Biochemist: What are the two sequences?

Structural biologist: The target is a single-stranded DNA-binding protein from Flavobacteriia: MSLRNKITLIGRTGKDVEIVQFENGKLAKVSLATSDYYTNALGEKVEETQWHNLVCNGKLADLMEKYVEKGKEIAVEGKVVYRNYDDKEGQKRYITEVRVDQLVLLGSK

The starting binder is a nanobody, numbered sequentially rather than by an antibody scheme: QVQLVETGGGLVQPGGSLRLSCTASGFTFSIYIMTWYRQAPGKQRELVAVILSIGSPTNYTDSVRGRFTISRDNTKNMVYLQMNSLKPEDTAVYYCNVALSDSWGQGTQVTVSS

Modelled complex:
């Protein structure tokens, strides 16, 4: 692991984990919500939520499949990956993912 | 490989305080999430507290929130658990751990006598 590209997040999952199965492995995908709270210039309290695309494989994918359901609070660390792919219409699409390399299951739901 | 040595346990009265320490070796301590777990007799090991690699944010199981504080010293490869306002239900063997590791130390016994 490297400190050059490191992201840390505590949040709640937005959906059940999606498993993508290959012949020689599997990938777990899940969305994670992190929320910030602040008071804007009008004195109004605002909740700002960011969504993160988490991906992992190997032992972590097994743990996510077994223990992570919608609404689960988790702590993760990993790295940010920017990638692209061509969709069905041949258009290039861009996605930002967090490649998770550490996972802790937190207590509430 | 991964070695974790817990210290600081003991016998205390309800309302008392203890500070647990964990010395970690065999991995690059400063880039890993560290945790404290506890196991009471006849129960499964449960998460108590977590601290991310940069020393914050931290998170706690509900039963200890506001009473326990996890901290770390990345220069000494140490993680700590300050336990205040101890209750009989906090009686357990306490273990530190590194995320993704099945390696466990011997733990340190905390006994809160009512």
């Amino acid at each position: 692991m490297s400190l050059r590209n490191k992201i840390t997040l505590i949040g709640r999952t937005g959906k059940d984990v999606e498993i993508v199965q290959f012949e020689n492995g599997k990938l777990a995908k899940v969305s994670l919500a992190t929320s910030d709270y602040y008071t804007n210039a009008l004195g109004e309290k605002v909740e700002e939520t960011q969504w993160h695309n988490l991906v992992c494989n190997g032992k972590l994918a097994d743990l996510m499949e077994k223990y992570v359901e919608k609404g689960k609070e988790i702590a993760v660390e990993g790295k940010v990956v920017y990638r692209n792919y061509d969709d069905k219409e041949g258009q290039k699409r861009y996605i930002t993912e967090v490649r998770v390399d550490q996972l802790v299951l937190l207590g509430s739901k | 490989q991964v070695q974790l040595v817990e210290t600081g346990g003991g016998l205390v009265q309800p309302g008392g305080s203890l500070r647990l320490s964990c010395t970690a070796s065999g991995f690059t301590f400063s880039i890993y999430i560290m945790t404290w777990y506890r196991q009471a007799p006849g129960k499964q090991r449960e998460l108590v507290a977590v601290i991310l690699s940069i020393g914050s944010p931290t998170n706690y199981t509900d039963s200890v929130r506001g009473r326990f504080t996890i901290s770390r010293d990345n220069t000494k490869n140490m993680v700590y658990l300050q336990m205040n306002s101890l209750k009989p239900e906090d009686t357990a063997v306490y273990y530190c751990n590194v995320a993704l590791s099945d390696s466990w130390g011997q733990g340190t016994q905390v006994t809160v006598s009512s």

Biochemist: Where do they meet?

Structural biologist: Mainly on target strands carrying Ile10, Glu77, Gln102 and Val104, flanked by the N-terminus, Leu106 and a helix bearing Lys59 and Leu60. All structures and outcomes here come from predictions of the interface, not from measurements.

Biochemist: What does the binder's Thr35Ile/Ala99Gly do?

Structural biologist: It is predicted to weaken binding greatly. In the starting design, CDR1's Thr35 rests on target Val104 and CDR3's Ala99 on target Gln102. The variant has no reliable pose, so neither swap can be singled out.

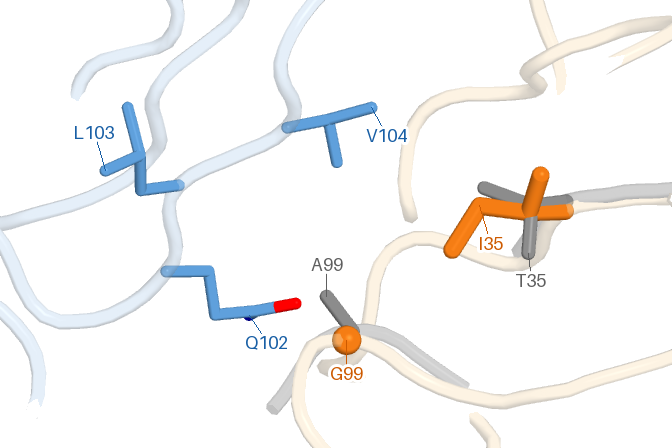
Thr35Ile/Ala99Gly near target Gln102 and Val104, with old side chains gray, new ones orange and target residues blue. Here and below, any dashes link polar atoms that lie close in one sampled model; the description keeps to bonds found in a majority of the models.

Biochemist: And Ser53Leu/Leu100Phe?

Structural biologist: That is computed to be very unfavorable, and its placement is uncertain. Ser53 in CDR2 hydrogen-bonds to target Glu77 through both backbone and side chain, and leucine lacks the hydroxyl. Phenylalanine also adds bulk where Leu100 meets target Leu60.

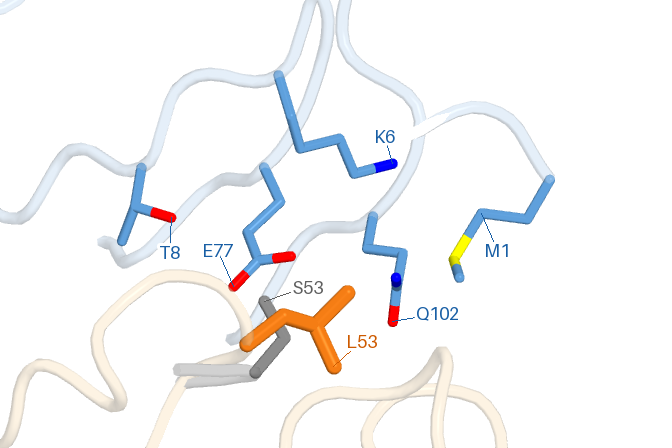
Ser53Leu near target Lys6, Thr8 and Glu77.

Biochemist: How about Ile31Arg/Leu52Met?

Structural biologist: This is expected to be a stronger binder, and becomes the parent sequence. Arg31 trades packing on target Met1 and Leu3 for a hydrogen bond to Met1's backbone. Leu52 reached only target Ile10, while flexible Met52 also covers Thr8, Ala75 and Glu77. That wider coverage may help, though the swaps aren't separated.

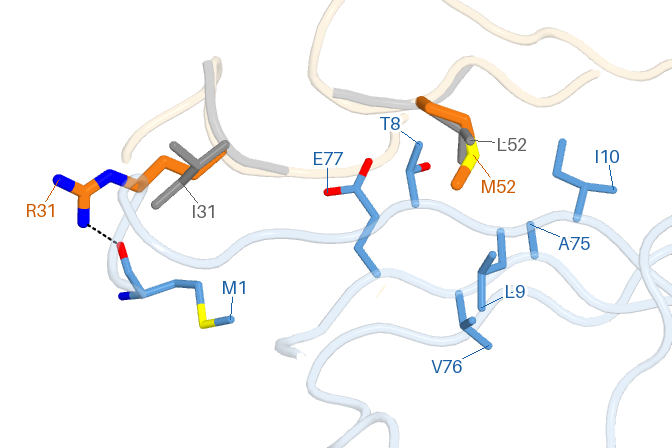
Ile31Arg/Leu52Met with target Met1, Thr8, Ile10, Ala75 and Glu77.

Biochemist: What about Arg31Lys/Ile33Leu?

Structural biologist: Predicted binding is much weaker. Lys31 lies against target Met1 without arginine's hydrogen bond. Ile33 in CDR1 spans target Val76, Glu77, Gln102 and Val104, but leucine loses Val76 and Glu77, suggesting that branching matters as well as hydrophobicity.

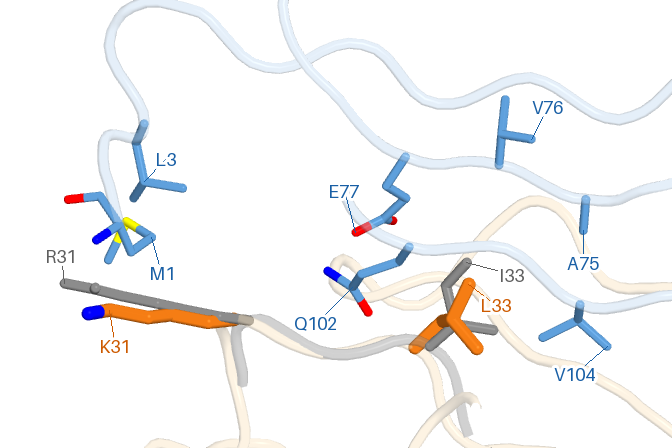
Arg31Lys/Ile33Leu with target Met1, Val76, Glu77, Gln102 and Val104.

Biochemist: And two tyrosines, Arg31Tyr/Val50Tyr?

Structural biologist: The pair is computed to be strongly unfavorable. Tyr31 keeps the bond to target Met1 and packs on Met1 and Leu3. Tyr50 adds target Ile10 and Ala75 to valine's Val104 and Leu106. However, binder Met52 loses target Ile10, Ile33 loses target Val76, and Asn59 loses a hydrogen bond to target Glu73. The ring at 50 may displace its neighbors.

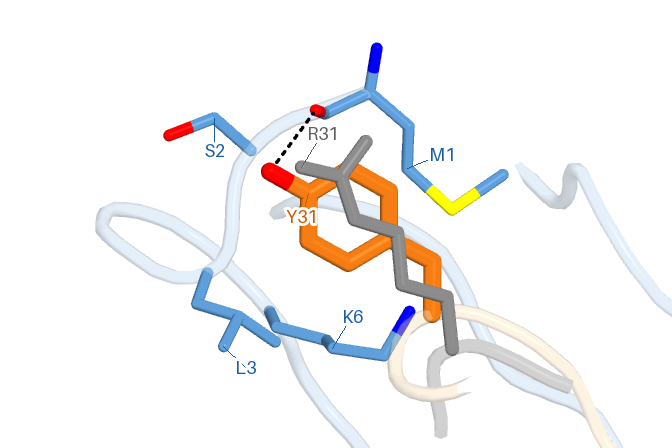
Arg31Tyr beside target Met1, Leu3 and Lys6.

Biochemist: What happens with Ile33Phe/Leu100Asp?

Structural biologist: It is expected to be a far weaker binder, with no dependable structure. Phenylalanine may overfill Ile33's niche, and aspartate puts a negative charge where leucine touched target Leu60, Gln102 and the acidic Asp101.

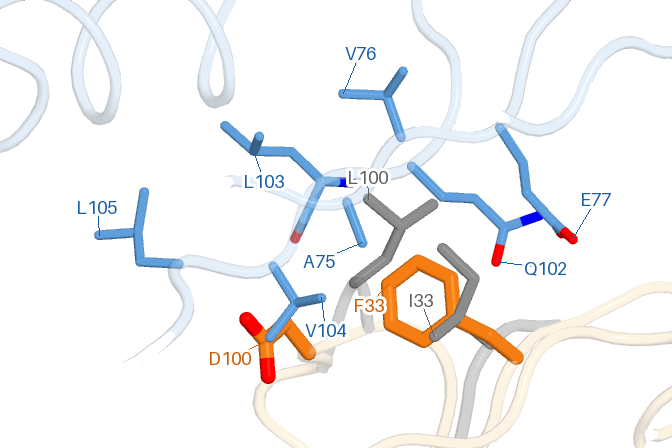
Ile33Phe/Leu100Asp near target Val76, Glu77, Gln102 and Val104.

Biochemist: And Ile33Tyr/Ala99Ser?

Structural biologist: These swaps are predicted to weaken binding sharply, leaving the pose unresolved. Ala99 only grazes target Gln102, Leu103 and Val104 in the parent sequence, so a large ring replacing the well-packed Ile33 seems the likelier cause.

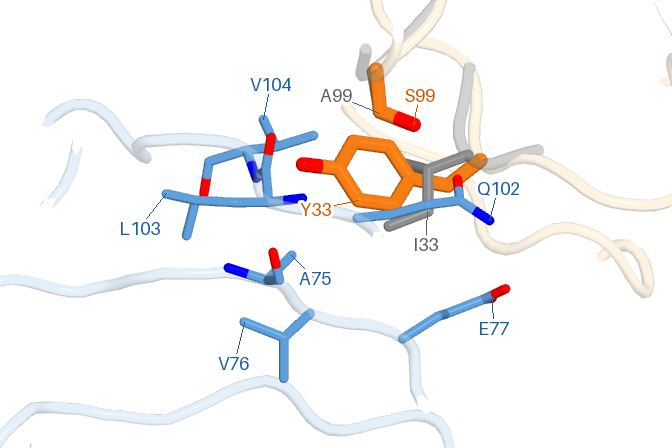
Ile33Tyr/Ala99Ser laid onto the parent sequence's pose, near target Glu77, Gln102 and Val104.

Biochemist: How does Tyr32Trp/Ile33Pro fare?

Structural biologist: It is computed to be highly unfavorable, and no clear complex emerges. Tryptophan enlarges a ring that lay on target Gln102. Proline has no amide hydrogen and restricts the backbone, which could disrupt residue 33's backbone bond to that glutamine.

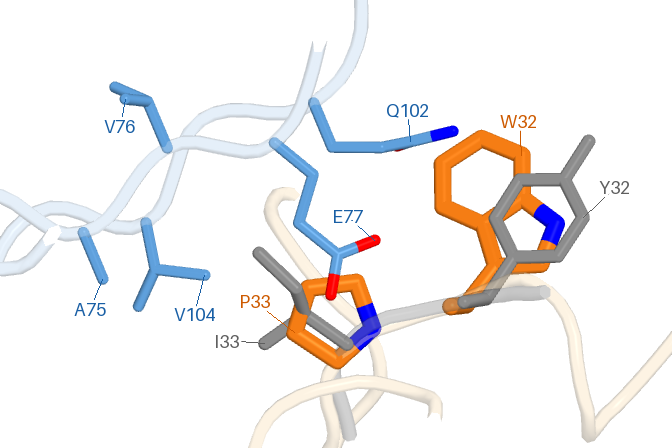
Tyr32Trp/Ile33Pro near target Glu77, Gln102 and Val104.

Biochemist: What of Ile33Ala/Ser53Thr?

Structural biologist: Expect a much weaker binder, with no trustworthy placement. Alanine removes most of the side chain bridging the target's strands. Threonine keeps a hydroxyl for target Glu77, but adds a methyl that may not fit.

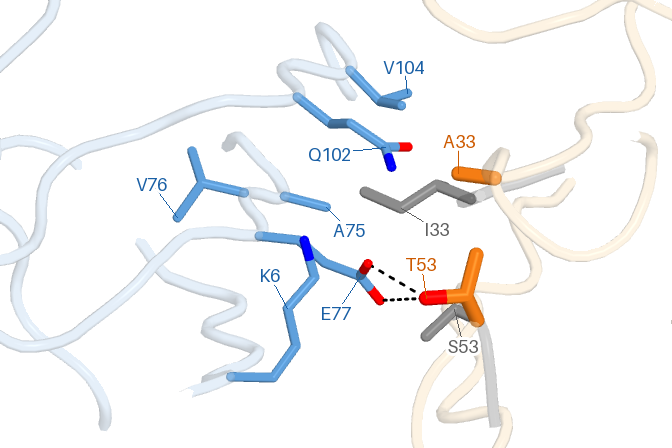
Ile33Ala/Ser53Thr near target Val76, Glu77 and Val104.

Biochemist: And Arg31Val/Leu100Gln?

Structural biologist: That is predicted to strengthen binding, so it becomes the parent sequence. Val31 gives up the bond to target Met1 and packs on Met1 and Leu3, keeping its backbone bonds to target Lys6 and Gln102. Gln100 touches target Val104 instead of Leu60, Asp101 and Gln102. These contacts don't clearly explain the gain.

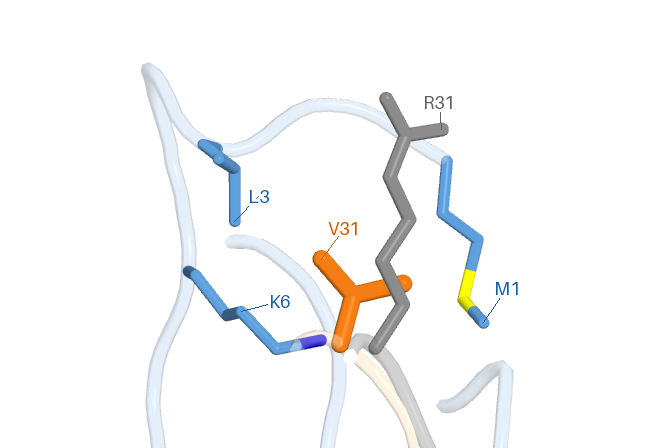
Arg31Val beside target Met1, Leu3 and Lys6.

Biochemist: What does Tyr32Ala/Thr35Met do?

Structural biologist: It is computed to be unfavorable. Tyr32 covered target Met1 and Gln102, whereas alanine just brushes Gln102. Met35 still meets target Val104, but binder Leu47 and Val50 lose it, perhaps pushed aside by the longer chain. Gln100 gains target Leu60, apparently without compensating.

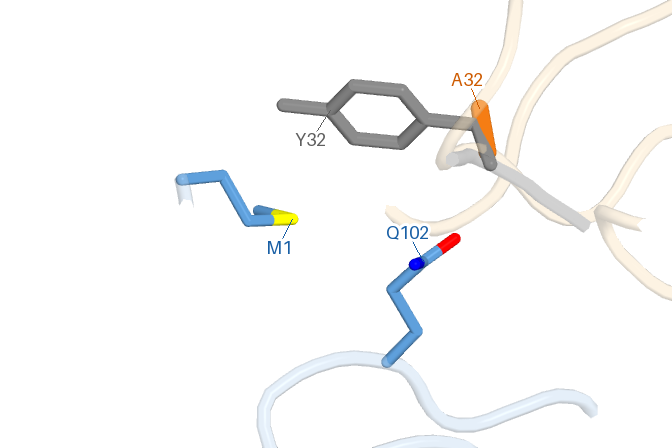
Tyr32Ala near target Met1 and Gln102.

Biochemist: And Tyr32Phe/Pro57Trp?

Structural biologist: This is expected to be a weaker binder. Phe32 keeps target Met1 and Gln102, and Trp57 keeps proline's contact with target Ile10. Elsewhere, Ile33 loses target Val76 and binder Asn59 loses target Leu106, so tryptophan's bulk may shift the fit.

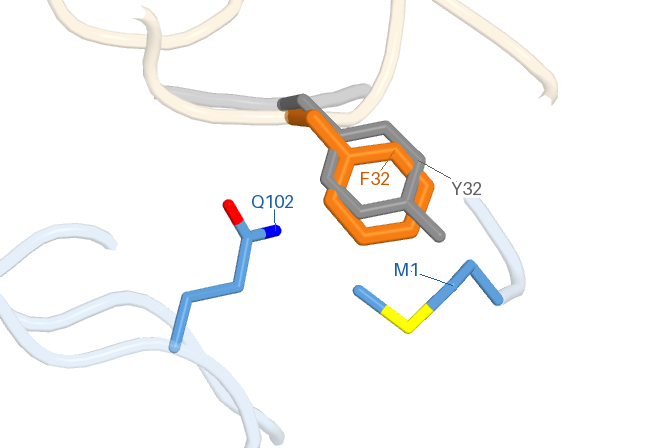
Tyr32Phe near target Met1 and Gln102.

Biochemist: How about Val50Thr/Ser101Tyr?

Structural biologist: The computed effect is favorable, and both swaps join the parent sequence. Thr50, valine-shaped but polar, keeps target Leu106 and releases Val104. Neither serine nor tyrosine at binder position 101 holds a lasting target contact. Yet Ala99 now packs on target Gln102, while Gln100 gains target Leu60 and a hydrogen bond to target Asp101's backbone. CDR3 may be better seated, through either swap.

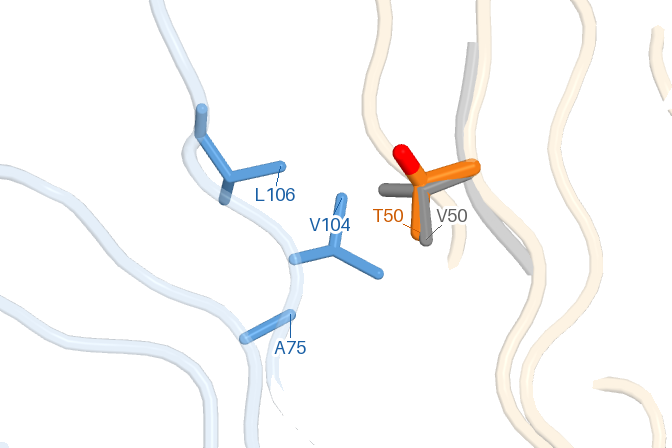
Val50Thr near target Ala75, Val104 and Leu106.

Biochemist: What happens with Ile33Val/Ala99Phe?

Structural biologist: It is predicted to weaken binding substantially. Valine, a carbon shorter, loses target Val76 and Val104. Phe99 finds no stable partner where alanine met target Gln102, and Gln100 loses target Leu60 and a bond to target Leu103's backbone. Thr50 shifts from target Leu106 to Val104, and Pro57 gains target Thr8.

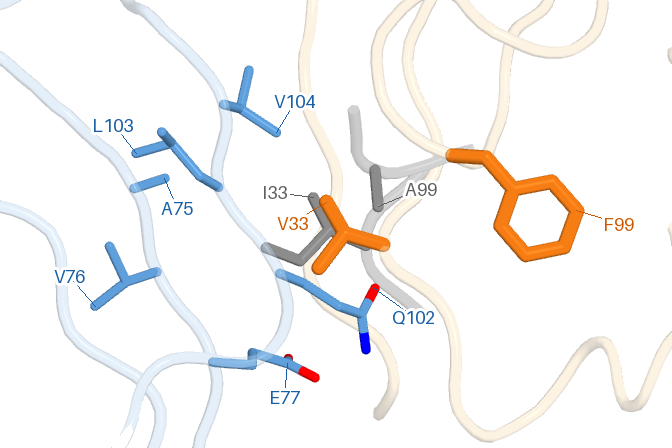
Ile33Val/Ala99Phe near target Val76, Gln102 and Val104.

Biochemist: And Ser53Val/Ala99Phe?

Structural biologist: A far weaker binder is expected, and its orientation is unclear. Valine cannot replace serine's side-chain bond to target Glu77, and phenylalanine may crowd the space beside target Gln102.

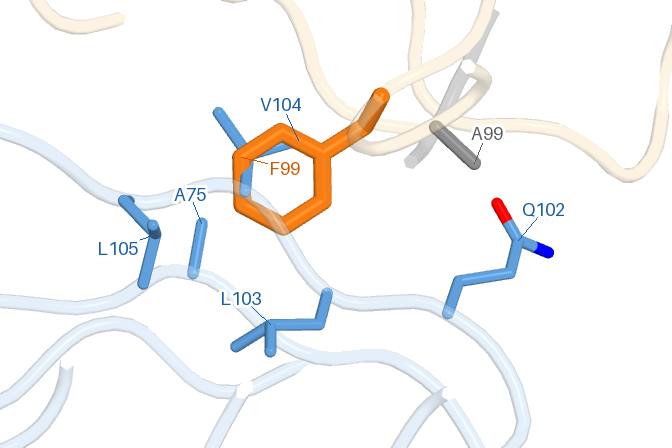
Ala99Phe laid onto the parent sequence's pose, near target Gln102, Leu103 and Val104.

Biochemist: What about Thr50Ser/Ser53Gln?

Structural biologist: That is computed to be very unfavorable, without a convincing pose. Ser50 drops a methyl beside target Leu106. Gln53 can donate hydrogen bonds but may be too long for serine's position against target Glu77.

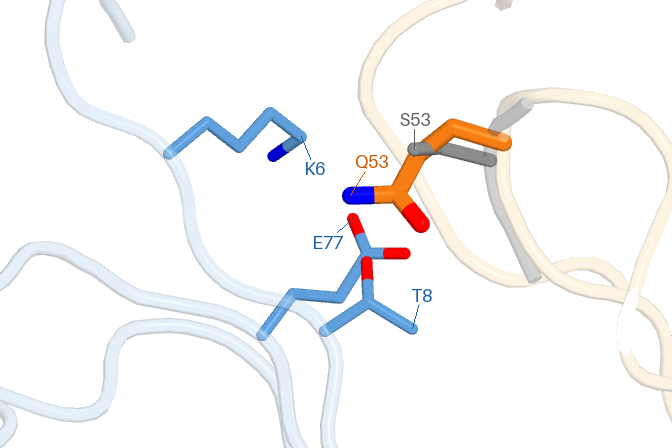
Ser53Gln laid onto the parent sequence's pose, near target Lys6, Thr8 and Glu77.

Biochemist: And Ala99Gly/Gln100Leu?

Structural biologist: Binding is predicted to weaken. Glycine loses target Gln102 and only skims Leu103. Leu100 keeps target Leu63 but loses Leu60, along with glutamine's bonds to the target backbone at Asp101 and Leu103, which suggests the amide is useful. Thr50 again moves from target Leu106 to Val104.

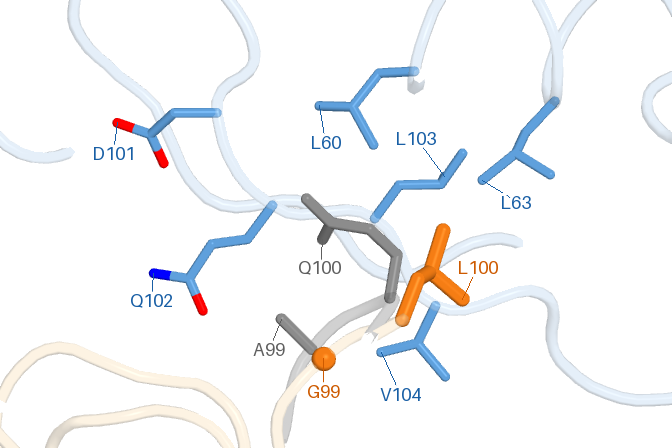
Ala99Gly/Gln100Leu with target Leu60, Leu63, Asp101 and Leu103.

Biochemist: How does Ile33Gln/Ala99Phe fare?

Structural biologist: It is expected to be a much weaker binder, with no settled position. Glutamine brings a polar group to Ile33's place between target Val76 and Val104, and phenylalanine again replaces the small contact with target Gln102.

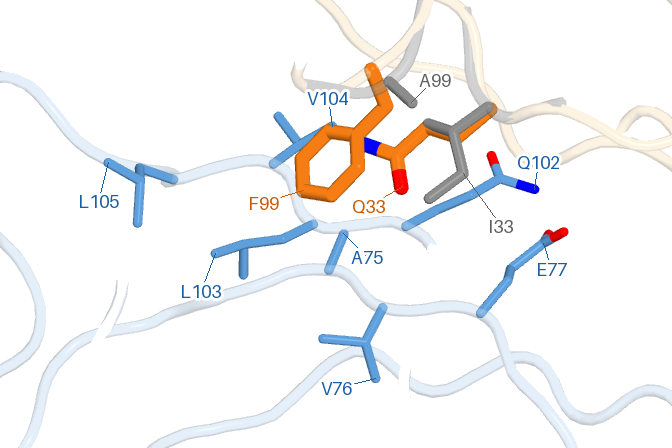
Ile33Gln/Ala99Phe laid onto the parent sequence's pose, near target Val76, Gln102 and Val104.

Biochemist: Which design is best overall?

Structural biologist: The one carrying Ile31Val/Val50Thr/Leu52Met/Leu100Gln/Ser101Tyr. It is expected to be a far stronger binder than the start, and its interface is predicted with confidence: QVQLVETGGGLVQPGGSLRLSCTASGFTFSVYIMTWYRQAPGKQRELVATIMSIGSPTNYTDSVRGRFTISRDNTKNMVYLQMNSLKPEDTAVYYCNVAQYDSWGQGTQVTVSS

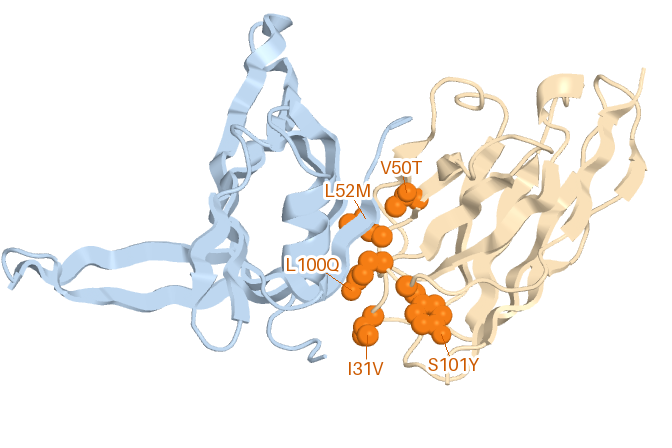
The final complex, with the target pale blue, the binder pale orange and side chains that differ from the start as orange spheres.

Biochemist: So what does this target want?

Structural biologist: The predictions favor a CDR1 with Ile33 spanning the target's strands, Tyr32 over target Met1 and Gln102, and a compact hydrophobe at 31, where the backbone also bonds to the target. In CDR2, they favor flexible Met52 across target Thr8, Ile10 and Ala75, and small Ser53 bonded to target Glu77. Binder Thr35, Leu47, Thr50 and Asn59 cover the target's Val104 and Leu106 patch.

In CDR3, they favor small Ala99, a Gln100 that both packs on the target's helix and bonds to its strand backbone, and Asp102 in a salt bridge with target Lys59. Tyr101 is retained with no clear role.

They disfavor replacing Ile33 or Ser53, shrinking Tyr32, and adding bulk at binder positions 35, 50, 57 or 99. Every trial pairs two swaps, so these individual preferences remain inferences.